A binder for this site had to solve a mixed chemical problem. The surface ran across strands, helices and loops, with charged, polar and aromatic side chains close together. Covering nonpolar groups can pay for binding, but any polar group buried along the way gives up its water and needs a new partner.

The target was a LAGLIDADG domain-containing protein, from a family of DNA-cutting homing endonucleases. All structures and outcomes described here were computed, and none was measured.

Target sequence, possibly a single domain: MLSEDYIIGLVDGEGSFYVRLNEDIRRRNKVELKFSVKLRHQDKEILEELQKSFGCGKIYLQKDRRPNHTDCYRFEVNNKKDIAEKVIPFFEKNPPKIQSRKKDFDLFKQIADLSQMTELNMEKINLLKQEMHWGLAVYGKTVRTVGNQ

Starting minibinder, 92 residues: SMKREIERLLEELERAIDNGDFERAKRLMFRISDLLDEEPPSSVVENLHNVIDRMNFLSKRIEKSGGDEELLEKFREAIEVFRALLEMLFPN

Predicted complex (target, then binder):
């Protein structure tokens, strides 16, 4: 069993809180949530310990066919019930310490809570999603430029 | 290095979308598709879906503000092209 402090450090470095919006009217699941950790092939046993610690999730092999590259494994939780009952409670008690990761978790939690409501506030969910860090662009500039038209 | 190049192109794509330069956005999407292989890193796939989410978000805001129908049509066209590319490359 991994300690809580170890898990926080691992997620600070290798964890991901991800939201995908499926706004096609024919899609039942308009909000997809995923928590994941990716490690190199040799570290698969760490992911198995994560799975035991959370009591949920699946581990997938990600092959890398490029020369001199190592395959990876991903631990993923994408079931809304497990996210709400197992993932979110852990990080509410044990918040990520890196500020961008903590911000992403806080936004991820807010979206998860909204996604369980009888009526989905997709406008608010979209606004929260656009505040999440995805490592590329300055969010405030992006929204301000187009949104002020 | 493929990951870095695609991430750089995604930043350019986001800027193009935000500035309404949809012809550049289409060219960037094709350049990104040329760089994608069968098994790209999951972070790359996630960021491509983030682009779709941002385009949908922006098109809704333009529509609510009484936006130009020609601009909205260009947005919808770009979204369909990008979604089609992603579904062709990553069918799940």
């Amino acid at each position: 069993m991994l300690s809580e402090d170890y898990i926080i450090g691992l997620v600070d470095g290798e964890g991901s809180f991800y939201v995908r919006l499926n706004e096609d009217i024919r899609r039942r699941n308009k909000v997809e949530l995923k928590f994941s950790v990716k490690l190199r092939h040799q570290d698969k046993e760490i992911l198995e310990e994560l799975q035991k610690s959370f009591g949920c999730g699946k581990i997938y092999l990600q092959k890398d066919r490029r020369p001199n590259h190592t395959d990876c494994y991903r631990f993923e939780v994408n079931n809304k019930k497990d996210i709400a009952e197992k993932v979110i409670p852990f990080f509410e008690k044990n918040p990520p310490k890196i500020q961008s990761r903590k911000k992403d978790f806080d936004l991820f939690k807010q979206i998860a809570d909204l996604s369980q409501m009888t009526e989905l506030n997709m406008e608010k969910i979209n606004l929260l999603k656009q505040e999440m860090h995805w490592g590329l662009a300055v969010y405030g500039k992006t929204v301000r430029t187009v949104g002020n038209q | 290095s493929m990951k870095r190049e695609i991430e750089r192109l995604l930043e350019e794509l986001e800027r193009a979308i935000d500035n309404g330069d949809f012809e550049r956005a289409k060219r960037l999407m094709f350049r990104i598709s040329d760089l994608l292989d069968e098994e790209p890193p999951s972070s790359v796939v996630e960021n491509l879906h983030n682009v779709i989410d941002r385009m949908n978000f922006l098109s809704k805001r333009i529509e609510k503000s009484g936006g130009d129908e020609e601009l909205l049509e260009k947005f919808r066209e770009a979204i369909e092209v990008f979604r089609a590319l992603l579904e062709m490359l990553f069918p799940n």

Each design was compared with the best so far, called the incumbent. Mutations always refer to the binder.

The opening design carried E46I, exchanging an acid in helix 3 for a branched hydrocarbon. The starting binder had no reliable placement on the target, so E46 had no assignable partners. The design ranked worse. Its placement was also uncertain, leaving no contacts to explain the loss.

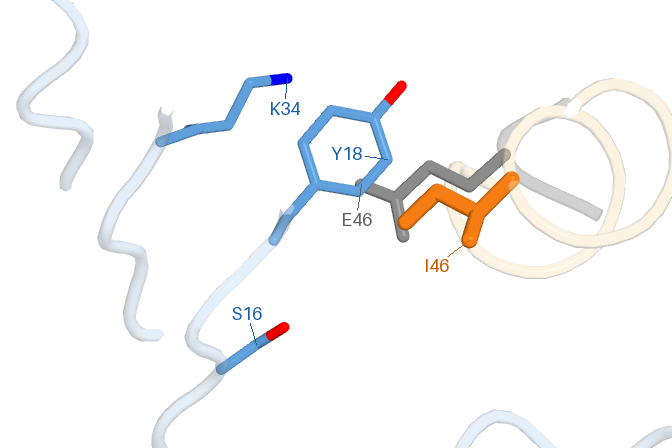
E46I near target S16, Y18 and K34, with the old side chain gray, the new one orange and target residues blue, as in all close-ups. Here and below, any dashes link polar atoms that lie close in one sampled model; the text goes by what most predictions agree on, which may be fewer bonds.

F57H put a smaller, more polar ring in helix 3, where the partners of F57 were likewise unknown. The modelled interaction got weaker. The binder still found no definite position, so the cause stayed open.

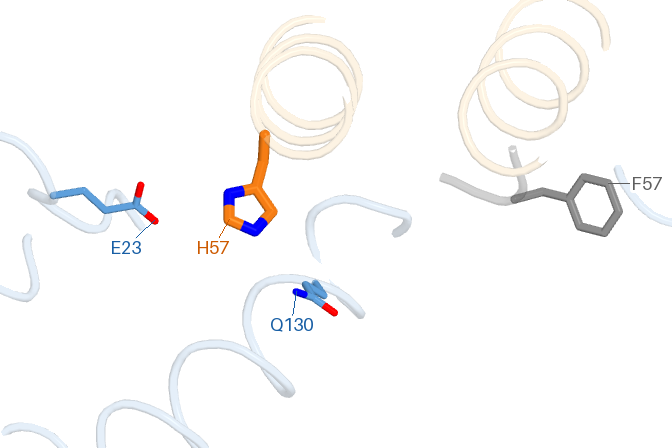
F57H with target E23 and Q130, the old binder laid onto the new pose.

L10D introduced a charge in helix 1, replacing a leucine with no established target contact. It ranked worse, again without a trustworthy pose. Aspartate is a poor helix former, which may have contributed.

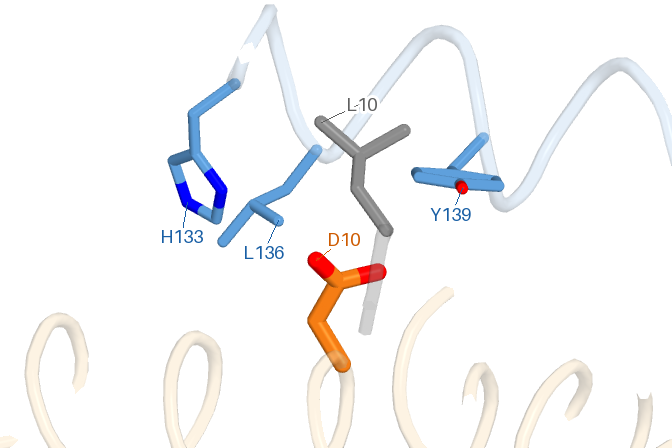
L10D with target H133, L136 and Y139, the old binder laid onto the new pose.

V51A trimmed a helix 3 valine whose partners were also undefined. The mutation was predicted to stabilize the complex, and this design became the incumbent. The binder now had a credible pose, with A51 resting against target W134. A methyl group probably left room for the bulky indole, and alanine also suits a helix better than valine does.

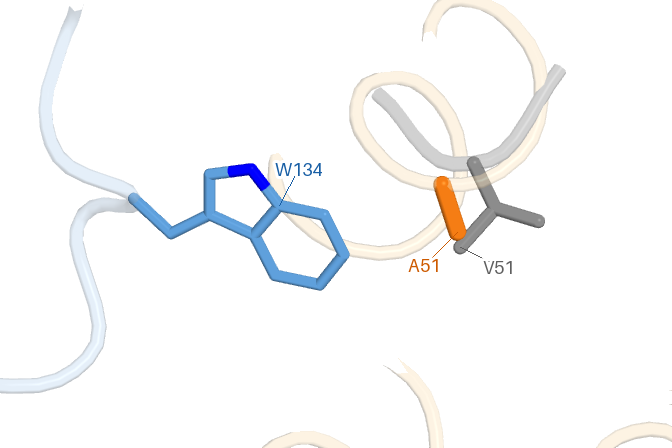
V51A with target W134.

A51K placed a long, positive side chain at that same contact with target W134. The design ranked far worse and lost its defined pose. With alanine ahead of both valine and lysine, the position seemed to need a small residue.

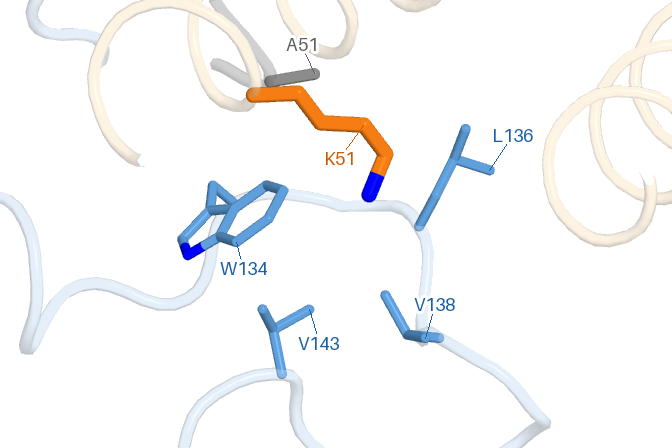
A51K with target W134, L136, V138 and V143.

P41V replaced a loop proline that only grazed target K38 and Q62. The ranking was essentially unchanged. The binder adopted a different pose, in which V41 brushed target Q62, R74 and E76. Neither residue made much contact, perhaps explaining the tie.

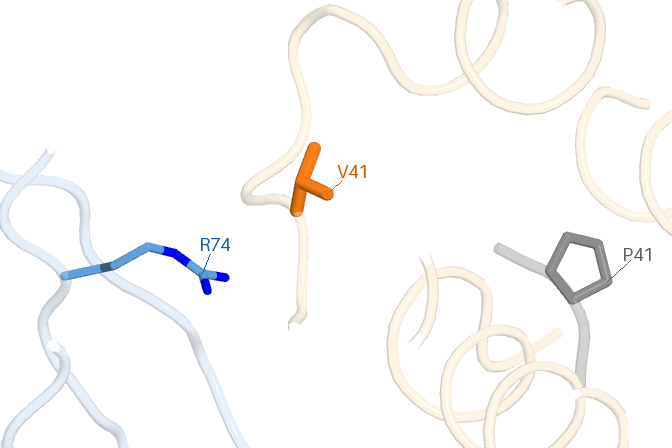
P41V with target R74, the old binder laid onto the new pose.

F57R changed a helix 3 ring that, in the incumbent, lay against target N126, L127 and Q130. The modelled interaction got much weaker, and no dependable pose remained. Histidine had also fared worse here, though in the starting binder. Both results suggested that this stretch of target helix preferred a nonpolar face to a polar or charged group.

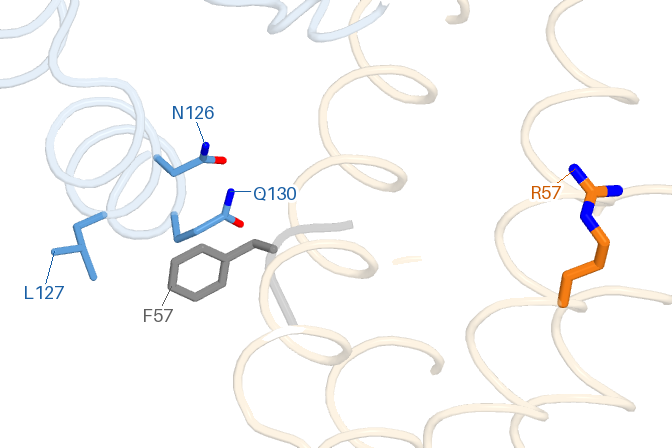
F57R with target N126, L127 and Q130, the variant laid onto the earlier pose.

E14S shortened a helix 1 glutamate that leaned on target W134. It was predicted to destabilize the complex. The pose shifted, S14 held no lasting contact, and binder L10 came away from target L136. Serine may have offered too little nonpolar surface to the tryptophan.

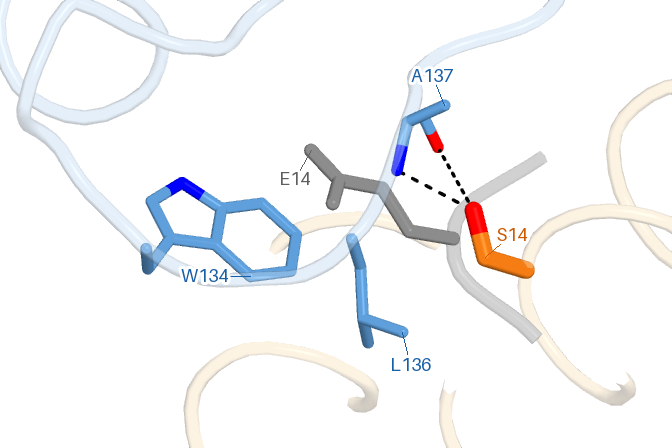
E14S with target W134, L136 and A137.

V44Y added a large aromatic group in helix 3, where valine had made no consistent target contact. This design ranked far worse, and its placement became unreliable. Tyrosine may have crowded the interface or the binder's own helices, but no contacts were available to test either idea.

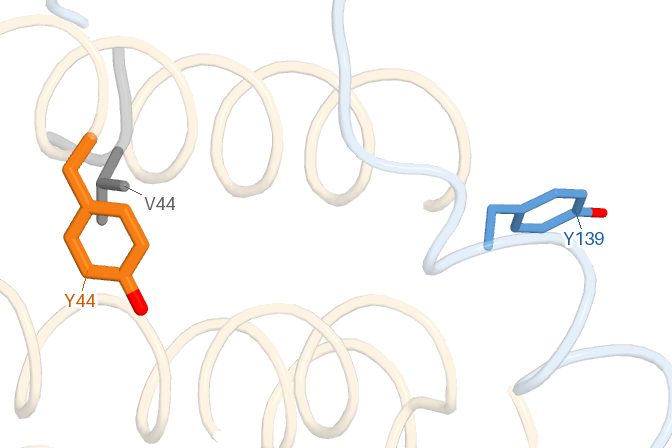
V44Y with target Y139.

R54A removed a helix 3 side chain that hydrogen-bonded to target Q130 and lay against target W134. The predicted interaction weakened sharply, and the binder no longer settled in a clear position. Arginine offers both a long aliphatic stem and a hydrogen-bonding tip, and alanine probably could replace neither.

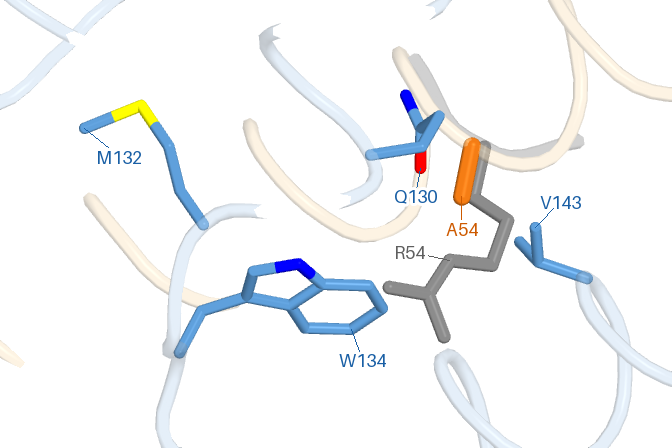
R54A with target Q130, M132, W134 and V143.

L10V shortened the helix 1 leucine that touched target L136. The design ranked about level with the incumbent. V10 had no persistent target partner, so that contact was apparently dispensable. The earlier loss with aspartate may have reflected its charge or its effect on the helix.

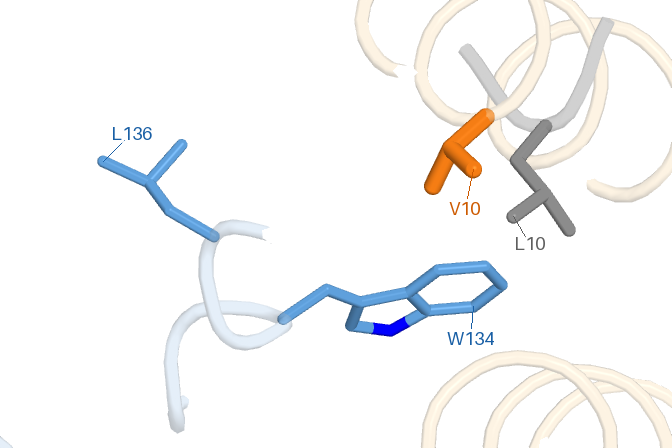
L10V with target W134 and L136.

E14A returned to the helix 1 glutamate that leaned on target W134. The modelled interaction held about steady. In a shifted pose, A14 still touched W134 and binder L58 reached target V143, while binder L10 left target L136 and binder R54 left W134. The acid thus seemed unnecessary. Glutamate and alanine both kept the tryptophan contact and both favor helices, either of which could explain their advantage over serine.

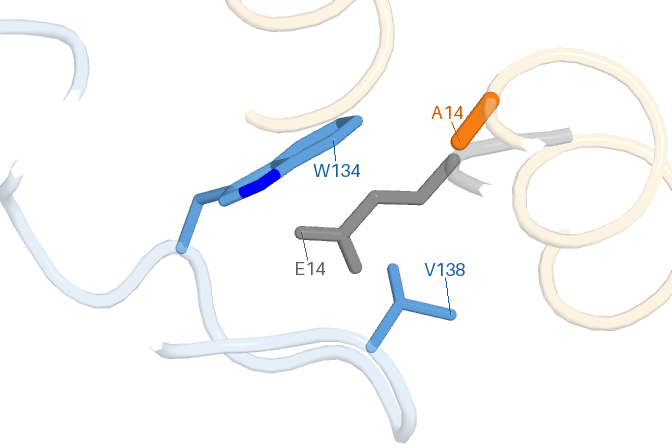
E14A with target W134 and V138.

M88E put an acid in helix 4, where methionine had no stable contact with the target. The design ranked far better and became the incumbent, carrying V51A with it. E88 lay against target R66 and formed a salt bridge to it. The pose shifted too: binder F30 met target E23 and D24, and binder S33 hydrogen-bonded to target R20. Contacts from binder L10, E14 and S42 to target L136, W134 and R74, respectively, were lost. The new charge pair probably anchored helix 4, although the repositioning may have supplied part of the gain.

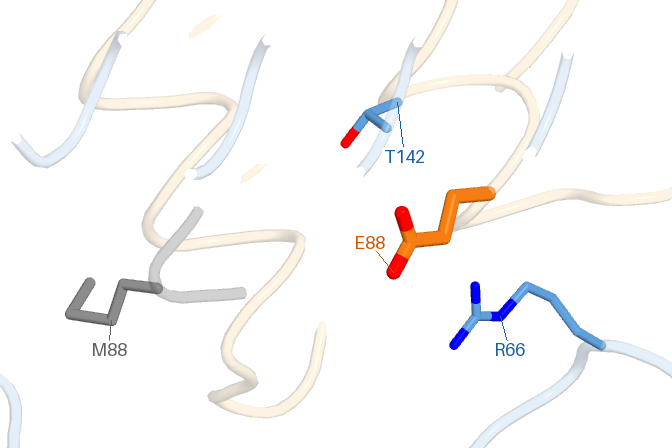
M88E with target R66 and T142, the old binder laid onto the new pose.

E39M replaced a loop glutamate that formed a salt bridge with target R65. There was little change in ranking. M39 found no regular partner, while binder L85 gained contact with target L136. Either that contact compensated, or the original bridge was worth little, as often happens when charges remain exposed to water.

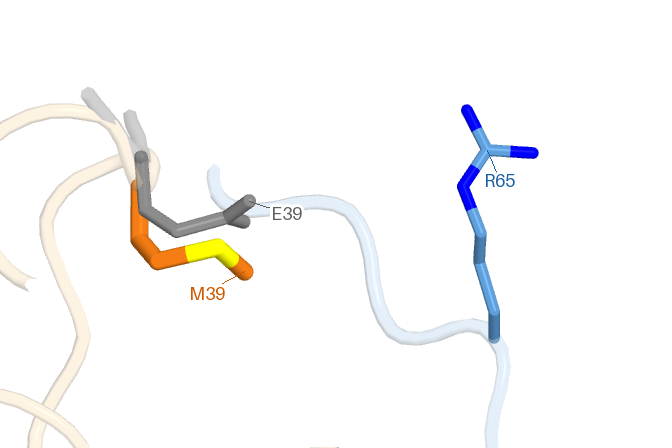
E39M with target R65.

F90A removed a ring from the binder's C-terminal loop, where it only lightly touched target R65. The mutation was predicted to destabilize the complex greatly, and the pose became uncertain. So faint a contact did not explain the result. The ring may have supported the binder's own structure near E88.

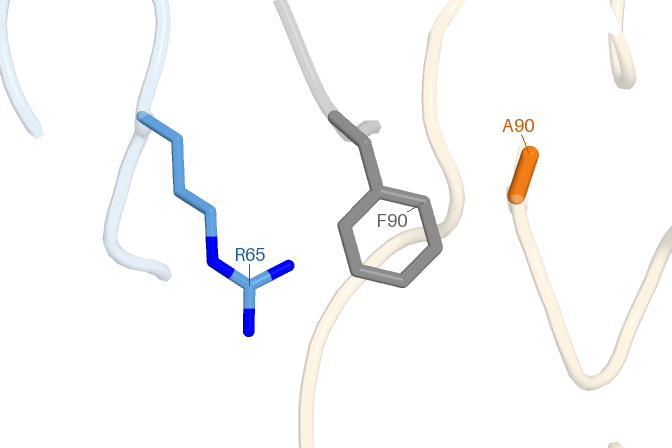
F90A with target R65, the variant laid onto the earlier pose.

D53N neutralized a helix 3 aspartate that sat against target L21 and K129, hydrogen-bonding to the L21 backbone and forming a salt bridge with K129. The modelled interaction got stronger, and this design became the incumbent, retaining V51A/M88E. N53 kept the packing and the backbone bond, and now met K129 through a hydrogen bond. An amide costs less to remove from water than a carboxylate, which plausibly outweighed the lost charge pairing.

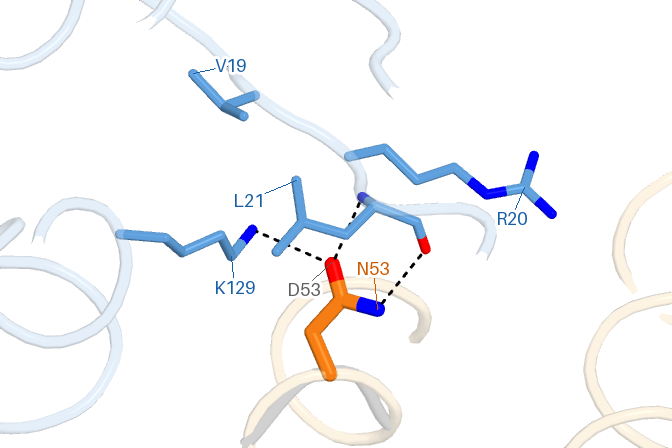
D53N with target V19, R20, L21 and K129.

S42H enlarged a loop serine that touched target Q62. The ranking stayed about the same. H42 kept that contact and hydrogen-bonded to the backbone of target K63. Binder P41 reached target Y60, and binder S43 traded a hydrogen bond with target R74 for one with Q62. These rearrangements seemed to bring no net benefit.

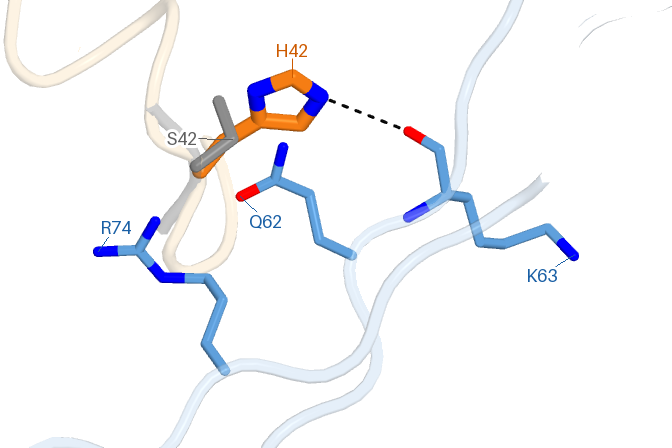
S42H with target Q62, K63 and R74.

The best design overall was V51A/D53N/M88E. It ranked far better than the start and had a confidently predicted interface.

Final sequence: SMKREIERLLEELERAIDNGDFERAKRLMFRISDLLDEEPPSSVVENLHNAINRMNFLSKRIEKSGGDEELLEKFREAIEVFRALLEELFPN

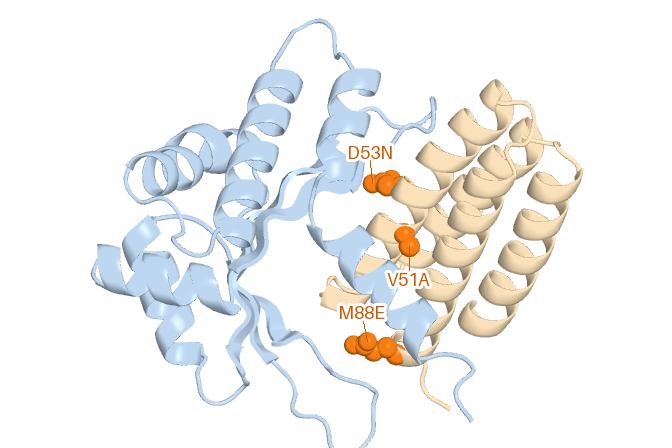
The final complex, with the target pale blue, the binder pale orange and the side chains that differ from the start as orange spheres.

The predictions favored an interface built around binder helix 3. Position 57 did best with phenylalanine against target N126, L127 and Q130, position 54 with arginine bonding to target Q130, and position 53 with a neutral amide between target L21 and K129. Position 51 favored alanine, although its contact with target W134 was absent from the final model, where binder N47, N50 and V81 covered that ring. In helix 4, they favored glutamate at 88 facing target R66, with phenylalanine kept nearby at 90.

The final model also paired binder D34 with target R26 and R27, binder D37 with target R20 and R27, binder E46 with target K34 and R74, and binder K60 with target E23, but these pairs were not tested in that pose. Positions 39, 41 and 42 tolerated the substitutions tried. The predictions argued against lysine at 51, tyrosine at 44, histidine or arginine at 57, and alanine at 54 or 90. In earlier designs, they also disfavored isoleucine at 46, aspartate at 10 and serine at 14. Despite the target's many basic residues, they favored choosing charge position by position, with an acid beside target R66 and a neutral hydrogen-bonding group beside target K129.